# Fitting a nanobody to a stress-response A/B barrel protein

The target is a stress-response A/B barrel domain-containing protein from Alphaproteobacteria, possibly just one domain of it.

Target sequence: MFRHMAILKFKDDADPAAIDAYMAAFPGFANGMPTINKWYIGRNEGAGGESHVKRHGLRGNYDVGLVLEFYTPDDYLKYAESKEHQAFFERYCAPIFAERVVVQFHPGETEFHPD

The binder is a 126-residue nanobody, numbered sequentially along its chain rather than by an antibody scheme.

Starting design: QVQLQESGGGLVQAGGSLRLSCAASGSGLFGKDLGWYRQAPGKEREFVAGINMFYSTGYADSVKGRFTISRDNAKNTVYLQMNSLKPEDTAVYYCAVDASGRSPDGLLRESDIDYWGQGTQVTVSS

The two are predicted to dock like this:
């Protein structure tokens, strides 16, 4: 299935309450979108101690990781242009995010070799 | 495809104001970064103002505090409010779209622009 993977960075002055509202509202929004098969969202935690996190750039770069699974690229386009997506974006995303980076791909097949 | 049409240019006396509009047709503006560039006679085209998909704005130093960019995604339109106009603001103003939506601060790079308008002349008399 087609994957839309995004990493997003908060505005320097983003209101923590607005960030919480976005994270709380996202599951209901995503579950209401017929084009989205699966979704994953989370705050960037960065694993390890301060030295390890800094050395590998695991935090302080971007703030939210998001993966959306669509059946087809056309379903992504329907989602992207939908009024529901635009309304959610204007209410919850635009006030808190400064930037995003996106990759889109079909994941490779996983070979399973039973012993 | 995005097609862009500027309007609102004209002749104005120094100290005056103009509001430029740029209407998009074809694909919408949602998810894209938008901006204005200008080119005076004998000069290179230069960045004026930009607004990214998250409404963050960036301005050239020469216009900061005088010009305001805004967008209305529902109307597929980007605006440039130009106040306290000076003769050195005289130029052809171009609407610009970066379809990638990757500008972090609204400071668009010319090499990233996918679509340009035809331009509208702004002339500021002393």
């Amino acid at each position: 299935m087609f994957r839309h993977m995004a990493i997003l960075k908060f505005k320097d002055d983003a209101d923590p309450a607005a960030i919480d509202a976005y994270m709380a509202a996202f599951p209901g929004f995503a579950n209401g979108m017929p084009t989205i098969n699966k979704w994953y969202i989370g705050r960037n935690e960065g694993a390890g101690g301060e030295s390890h996190v800094k050395r590998h750039g695991l935090r302080g770069n971007y703030d939210v990781g998001l993966v959306l699974e669509f059946y087809t690229p056309d379903d992504y386009l329907k989602y992207a242009e939908s009024k529901e997506h635009q309304a959610f974006f204007e209410r919850y995303c635009a006030p808190i995010f400064a930037e995003r980076v996106v990759v889109q791909f079909h994941p490779g097949e996983t070979e399973f070799h039973p012993d | 495809q995005v097609q862009l049409q500027e309007s609102g240019g004209g002749l104005v006396q120094a100290g005056g104001s103009l509001r430029l509009s740029c209407a998009a047709s074809g694909s919408g503006l949602f998810g894209k970064d938008l901006g204005w560039y200008r080119q005076a006679p004998g000069k290179e085209r230069e960045f004026v103002a930009g607004i990214n998909m998250f409404y963050s704005t960036g301005y050239a130093d020469s216009v900061k505090g005088r010009f305001t960019i805004s967008r209305d995604n529902a109307k597929n339109t980007v605006y440039l409010q130009m106040n306290s106009l000076k003769p050195e603001d005289t130029a052809v103003y171009y609407c610009a779209v970066d379809a990638s939506g990757r500008s972090p601060d609204g400071l668009l790079r010319e090499s990233d622009i996918d679509y340009w308008g035809q331009g509208t002349q702004v002339t500021v008399s002393s």

The site spans the target's helical residues H85, Q86, F89 and E90, loop residues K11, A94 and F97, and a strand carrying A98, E99 and R100. All structures are computed, and each change in binding reflects how a prediction rates the interface, with nothing measured. Each mutant is built on, and compared with, the best design so far, called the incumbent.

## 1. What does F54L do in CDR2?

F54L is a poorer predicted binder. The binder's F54 lies against target F89, F97, A98, E99 and R100, and its backbone hydrogen-bonds to target K11. The mutant has no reliable pose. Leucine is still hydrophobic, but it probably cannot cover this patch as a broad, flat ring does.

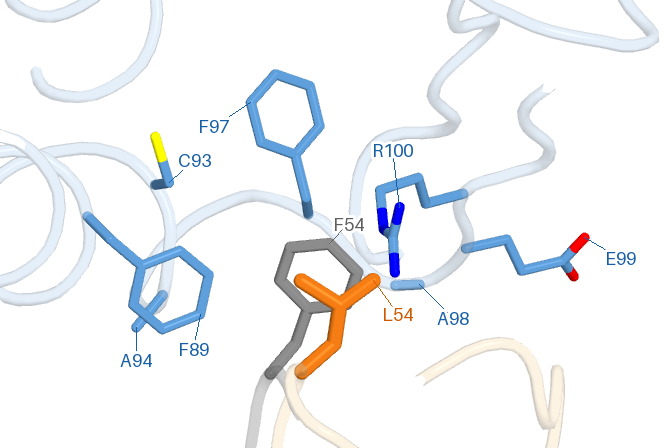
F54L beside target F89, F97 and A98 to R100, with the old side chain gray, the new one orange and target residues blue. The close-ups each come from a single predicted structure, whose polar contacts are dashed; the discussion ignores those that don't recur across predictions.

## 2. How does F30S fare in CDR1?

The modelled interface deteriorates sharply. The binder's F30 rests on the target helix at H85, Q86 and F89, whereas the serine mutant cannot be placed with confidence. A small polar side chain presumably leaves that surface uncovered.

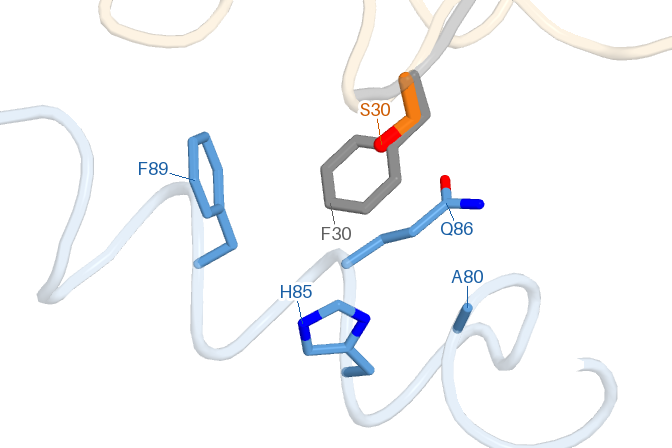
F30S laid onto the earlier design's pose, near target H85, Q86 and F89.

## 3. What comes of Y55L with P104T?

This mutant scores below the incumbent. In CDR2, Y55 hydrogen-bonds to target E90 and packs against E90 and A94, while P104 in CDR3 touches target E99. The new pose is uncertain. Leucine has no hydroxyl to offer the glutamate, a plausible cost, though threonine may contribute too.

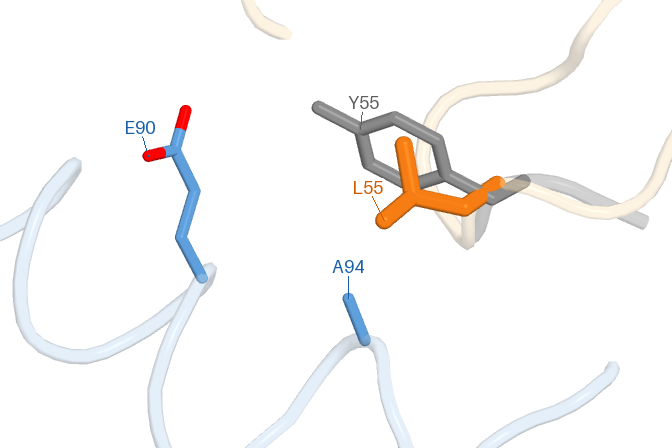
Y55L near target E90 and A94.

## 4. What happens with F54T and Y55F?

The modelled interaction gets much weaker, and no dependable pose emerges. Threonine removes the ring that covers target F89 and F97, and phenylalanine removes the hydroxyl that bonds to target E90. Either loss could matter.

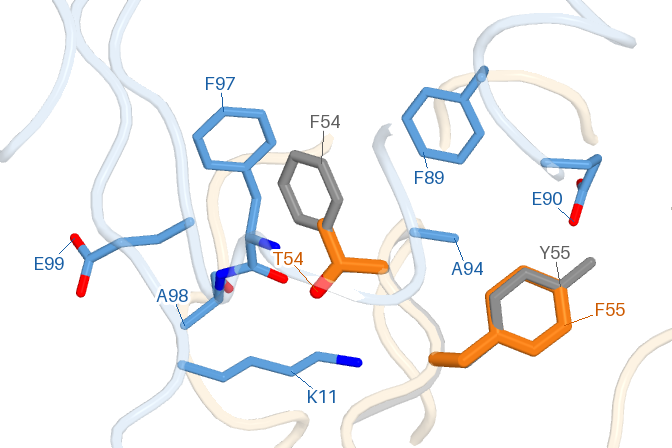
F54T and Y55F laid onto the earlier design's pose, near target F89, E90, A94 and F97.

## 5. How do N52V and Y55K perform together?

They make a far poorer predicted binder, with no settled pose. In CDR2, N52 hydrogen-bonds to the backbone of target A98, which valine's side chain cannot do. Lysine could in principle pair with target E90, but it gives up tyrosine's ring. The two effects cannot be separated.

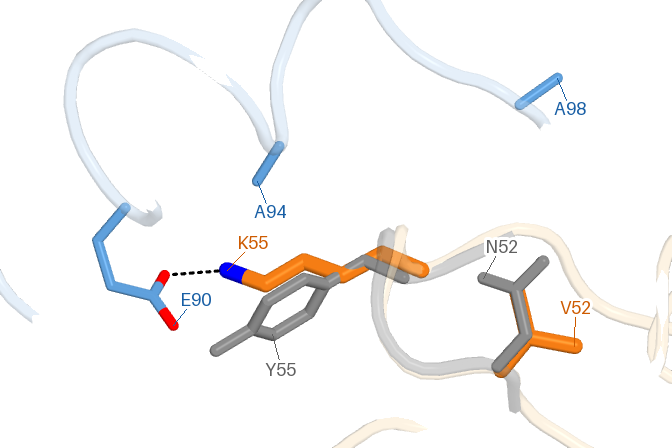
N52V and Y55K near target E90, A94 and A98.

## 6. What if F54L is paired with Y55W?

The pair scores far below the incumbent. Neither new side chain can be located reliably. Since the drop exceeds that of F54L alone, tryptophan seems to add a cost in this setting, perhaps because its larger ring cannot reproduce tyrosine's bond to target E90.

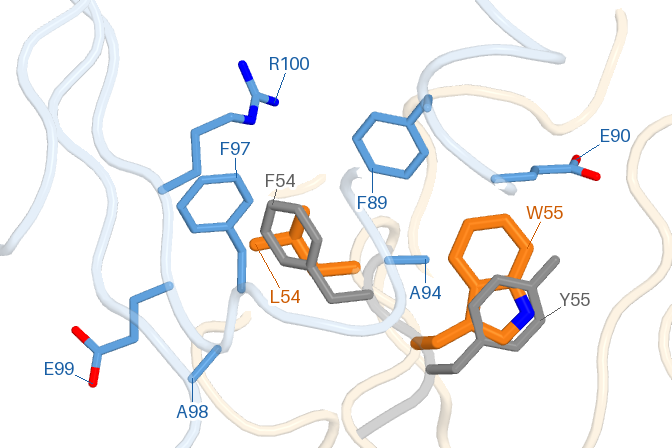
F54L and Y55W near target F89, E90, A94 and F97.

## 7. What is the effect of G31L with P104S?

The modelled interface improves, and both mutations carry forward. G31 in CDR1 only grazes target R100, whereas L31 packs against target H85 and F89, the rings F30 also uses. S104 keeps proline's contact with target E99. The added hydrophobic packing is the likelier explanation, although neither mutation is tested alone.

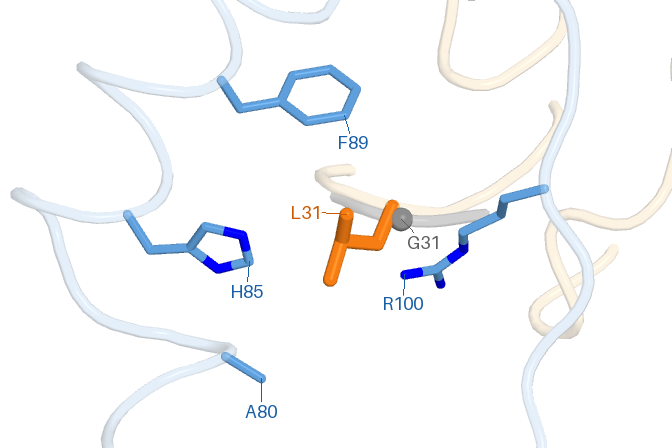
G31L near target A80, H85, F89 and R100.

## 8. Where do F30Q, L31F and Y55F lead?

They lead to a much weaker modelled interaction. Q30 loses the packing on target H85, Q86 and F89 and just brushes A80. F31 meets target A80 and H85 but leaves F89, and F55 keeps target A94 while losing E90. A ring at binder position 31 apparently cannot make up for these combined losses.

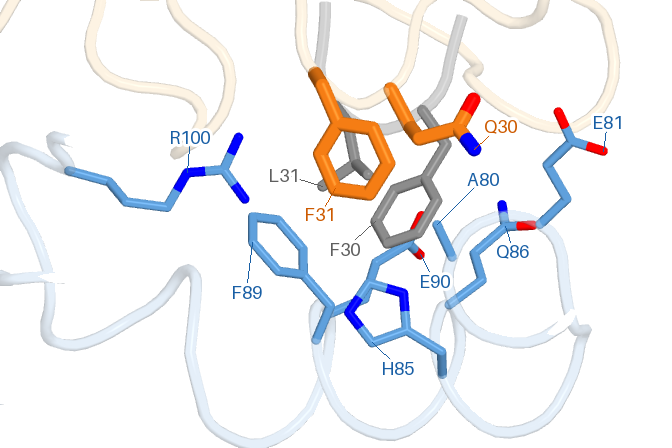
F30Q and L31F near target A80, H85, Q86 and F89.

## 9. How does F30Y combine with F54L?

The result is a much poorer predicted binder. Y30 hydrogen-bonds to target H85 and the A80 backbone and still packs on H85 and Q86, but leaves F89. L54 retains only target F89 and E99. Binder L31 shifts from target F89 to A80, N52 loses its bond to target A98, and Y55 stops packing on target E90. The new hydrogen bonds seem a poor trade for so much lost contact.

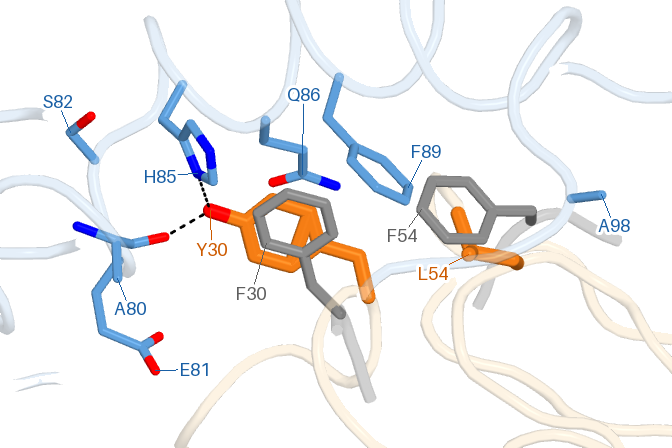
F30Y and F54L near target A80, H85, Q86, F89 and A98.

## 10. What does G28L change in CDR1?

G28L scores above the incumbent and takes its place. Glycine makes no lasting contact, while leucine packs on target E81 and hydrogen-bonds to it through the backbone. Binder S27 also bonds to E81, and framework N73 gains a backbone hydrogen bond with target Q86 and packing on E90, although N52 loses its bond to target A98. Leucine probably helps seat the loop along the helix.

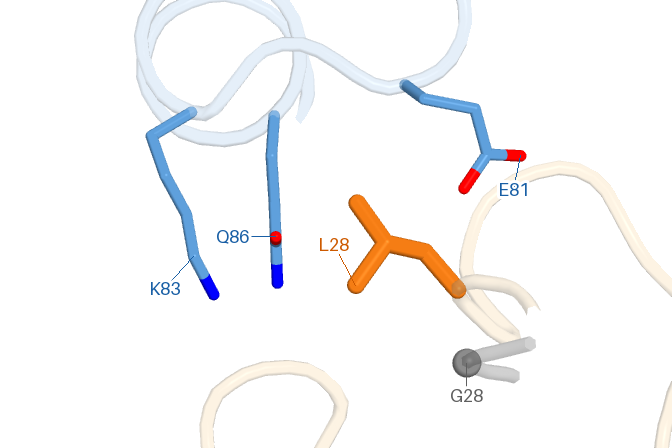
G28L near target E81, K83 and Q86.

## 11. Does S100N in CDR3 make a difference?

The modelled interaction gets weaker. Serine and asparagine both scarcely reach target R100, and the only contact lost is the packing of binder N73 on target E90. The contacts offer little explanation.

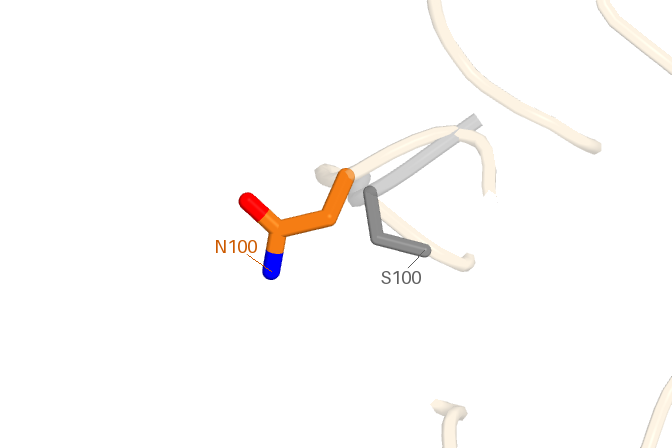
S100N, with no target residue close enough to be drawn.

## 12. What follows from L28D, F30R and L31I?

The modelled interface deteriorates greatly, leaving no trustworthy pose. Aspartate puts a negative charge where leucine lay against the acidic target E81, arginine replaces the ring on target H85, Q86 and F89, and isoleucine reshapes the side chain touching F89. Charge probably suits this stretch badly, but no one mutation can be singled out.

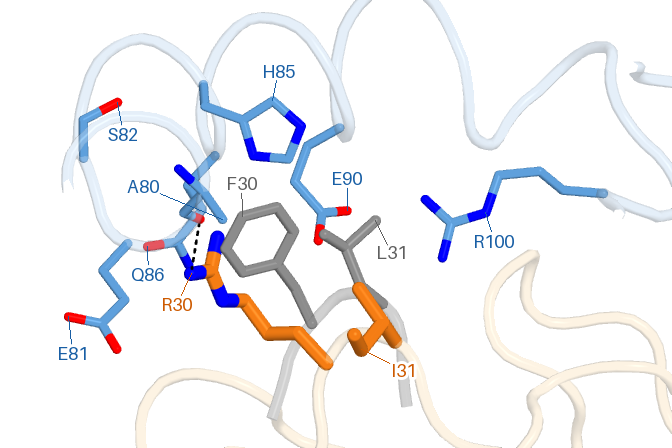
F30R and L31I near target A80, E81, H85 and Q86.

## 13. How does L28F do alongside S104A?

This mutant scores well below the incumbent. F28 keeps leucine's packing and backbone bond with target E81, and A104 still touches target E99. These unchanged contacts do not account for the large drop.

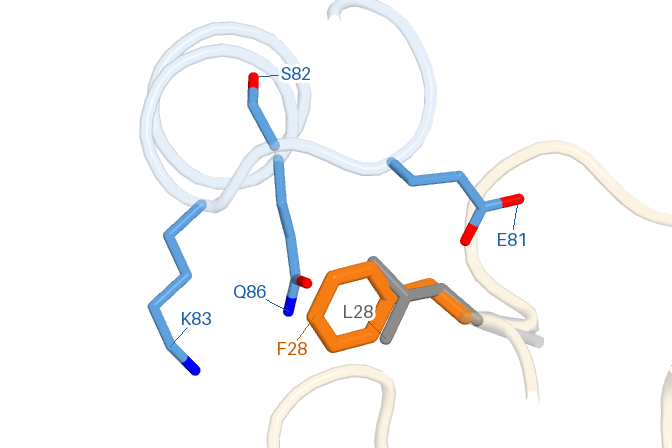
L28F near target E81, S82, K83 and Q86.

## 14. What happens with Y55G?

Y55G is a poorer predicted binder. Glycine loses the hydrogen bond to target E90 and the packing on E90 and A94, with nothing steady in their place. This suggests that the side chain earns its position, though glycine may also loosen the loop.

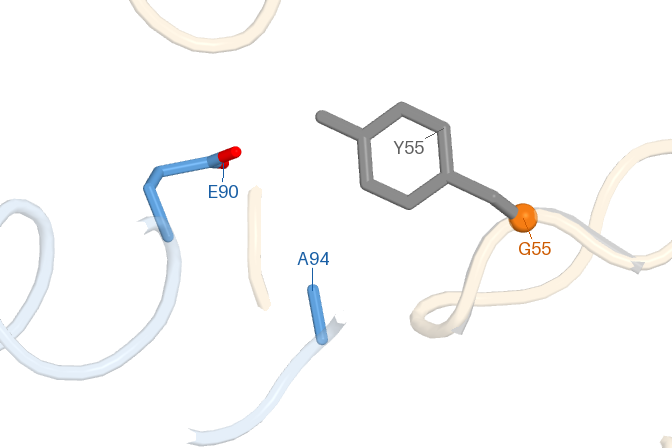
Y55G near target E90 and A94.

## 15. What do F30N, L31D and S56Q do together?

The modelled interaction becomes far weaker. N30 only skims the target helix, and D31 leaves target F89 to graze Y76 and R100. Binder L28 loses its backbone bond to target E81, and N73 its packing on target E90. In CDR2, Q56 reaches target K11 and A98, where serine had no steady contact, but the lost hydrophobic cover in CDR1 probably outweighs any benefit.

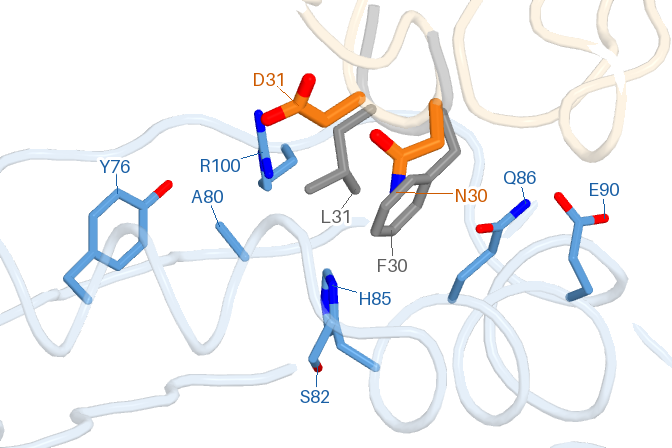
F30N and L31D near target Y76, H85, Q86 and R100.

## 16. How does L28A fare with Y55G?

The combination scores below the incumbent. Alanine gives up the hold on target E81, and glycine the hold on E90 and A94, while binder N52 regains its bond to target A98. Y55G alone already lowers the prediction, so alanine's share is unclear.

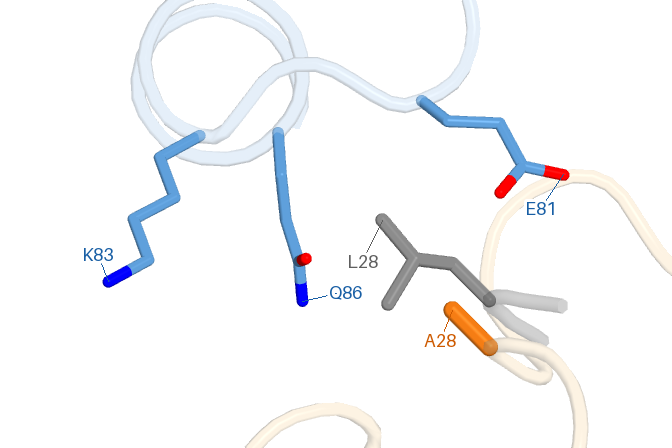
L28A near target E81, K83 and Q86.

## 17. What about Y55R?

It scores about level with the incumbent, which stays in place. Arginine forms a salt bridge with target E90, replacing tyrosine's hydrogen bond and its packing on E90 and A94. The charge pairing appears to compensate roughly for what is lost.

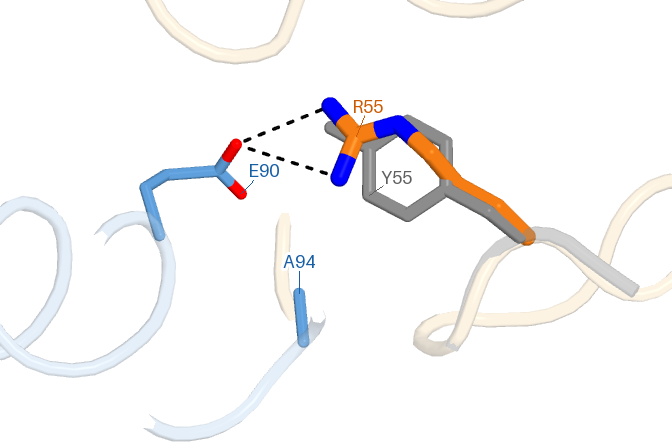
Y55R near target E90 and A94.

## 18. What results from S56L, D98A and S103N?

The modelled interface improves, and all three mutations are kept. Unlike serine, L56 packs on target K11 and A98, where lysine's carbon chain and alanine's methyl can suit a leucine. Binder positions 98 and 103, in CDR3, make no steady contact before or after.

Elsewhere, binder L28 gains target A80, R102 gains target V101, and N52 recovers its bond to target A98. Binder L28 and N73 lose their backbone bonds to target E81 and Q86 respectively, and L31 leaves target F89. L56 is the most direct explanation, but the CDR3 mutations may help indirectly.

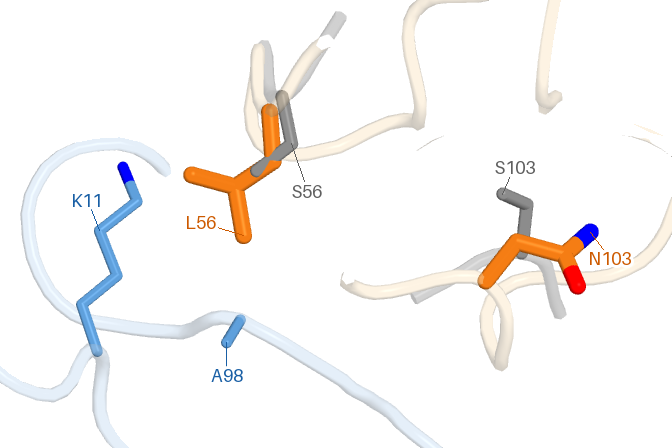
S56L and S103N, with target K11 and A98 drawn.

## Which design comes out on top?

Mutant 18 is the best overall, a far better predicted binder than the start, with a confidently modelled interface. It carries G28L, G31L, S56L, D98A, S103N and P104S.

Final design: QVQLQESGGGLVQAGGSLRLSCAASGSLLFLKDLGWYRQAPGKEREFVAGINMFYLTGYADSVKGRFTISRDNAKNTVYLQMNSLKPEDTAVYYCAVAASGRNSDGLLRESDIDYWGQGTQVTVSS

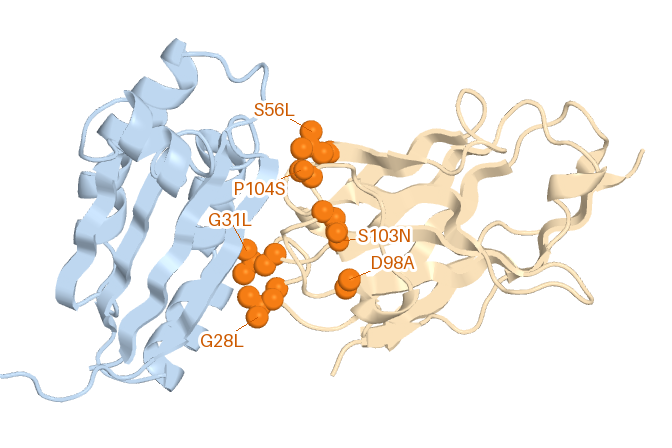
The whole final complex, with the target pale blue, the binder pale orange and side chains that differ from the start as orange spheres.

## What does this target want from a binder?

The predictions favor two phenylalanine anchors flanking target F89: binder F30 on the helix at H85 and Q86, and binder F54 across F97 to R100. Every mutant that replaces either scores lower.

Around them, the predictions favor leucines in place of small residues: binder position 28 against target A80 and E81, 31 against H85, and 56 against K11 and A98. Only the first is supported by a single mutation.

Binder position 55 does best with a side chain that engages target E90, with tyrosine and arginine about equal, although lysine paired with N52V fares badly. Binder N73 also bonds to E90, while N52 and the G101 backbone hydrogen-bond with the target strand at A98 and R100.

The predictions argue against shrinking the anchors, putting polar or charged residues on the hydrophobic face of CDR1, or stripping the side chain from position 55. They also disfavor S100N and the L28F and S104A pair, a reminder that keeping the same contacts does not guarantee the same predicted binding.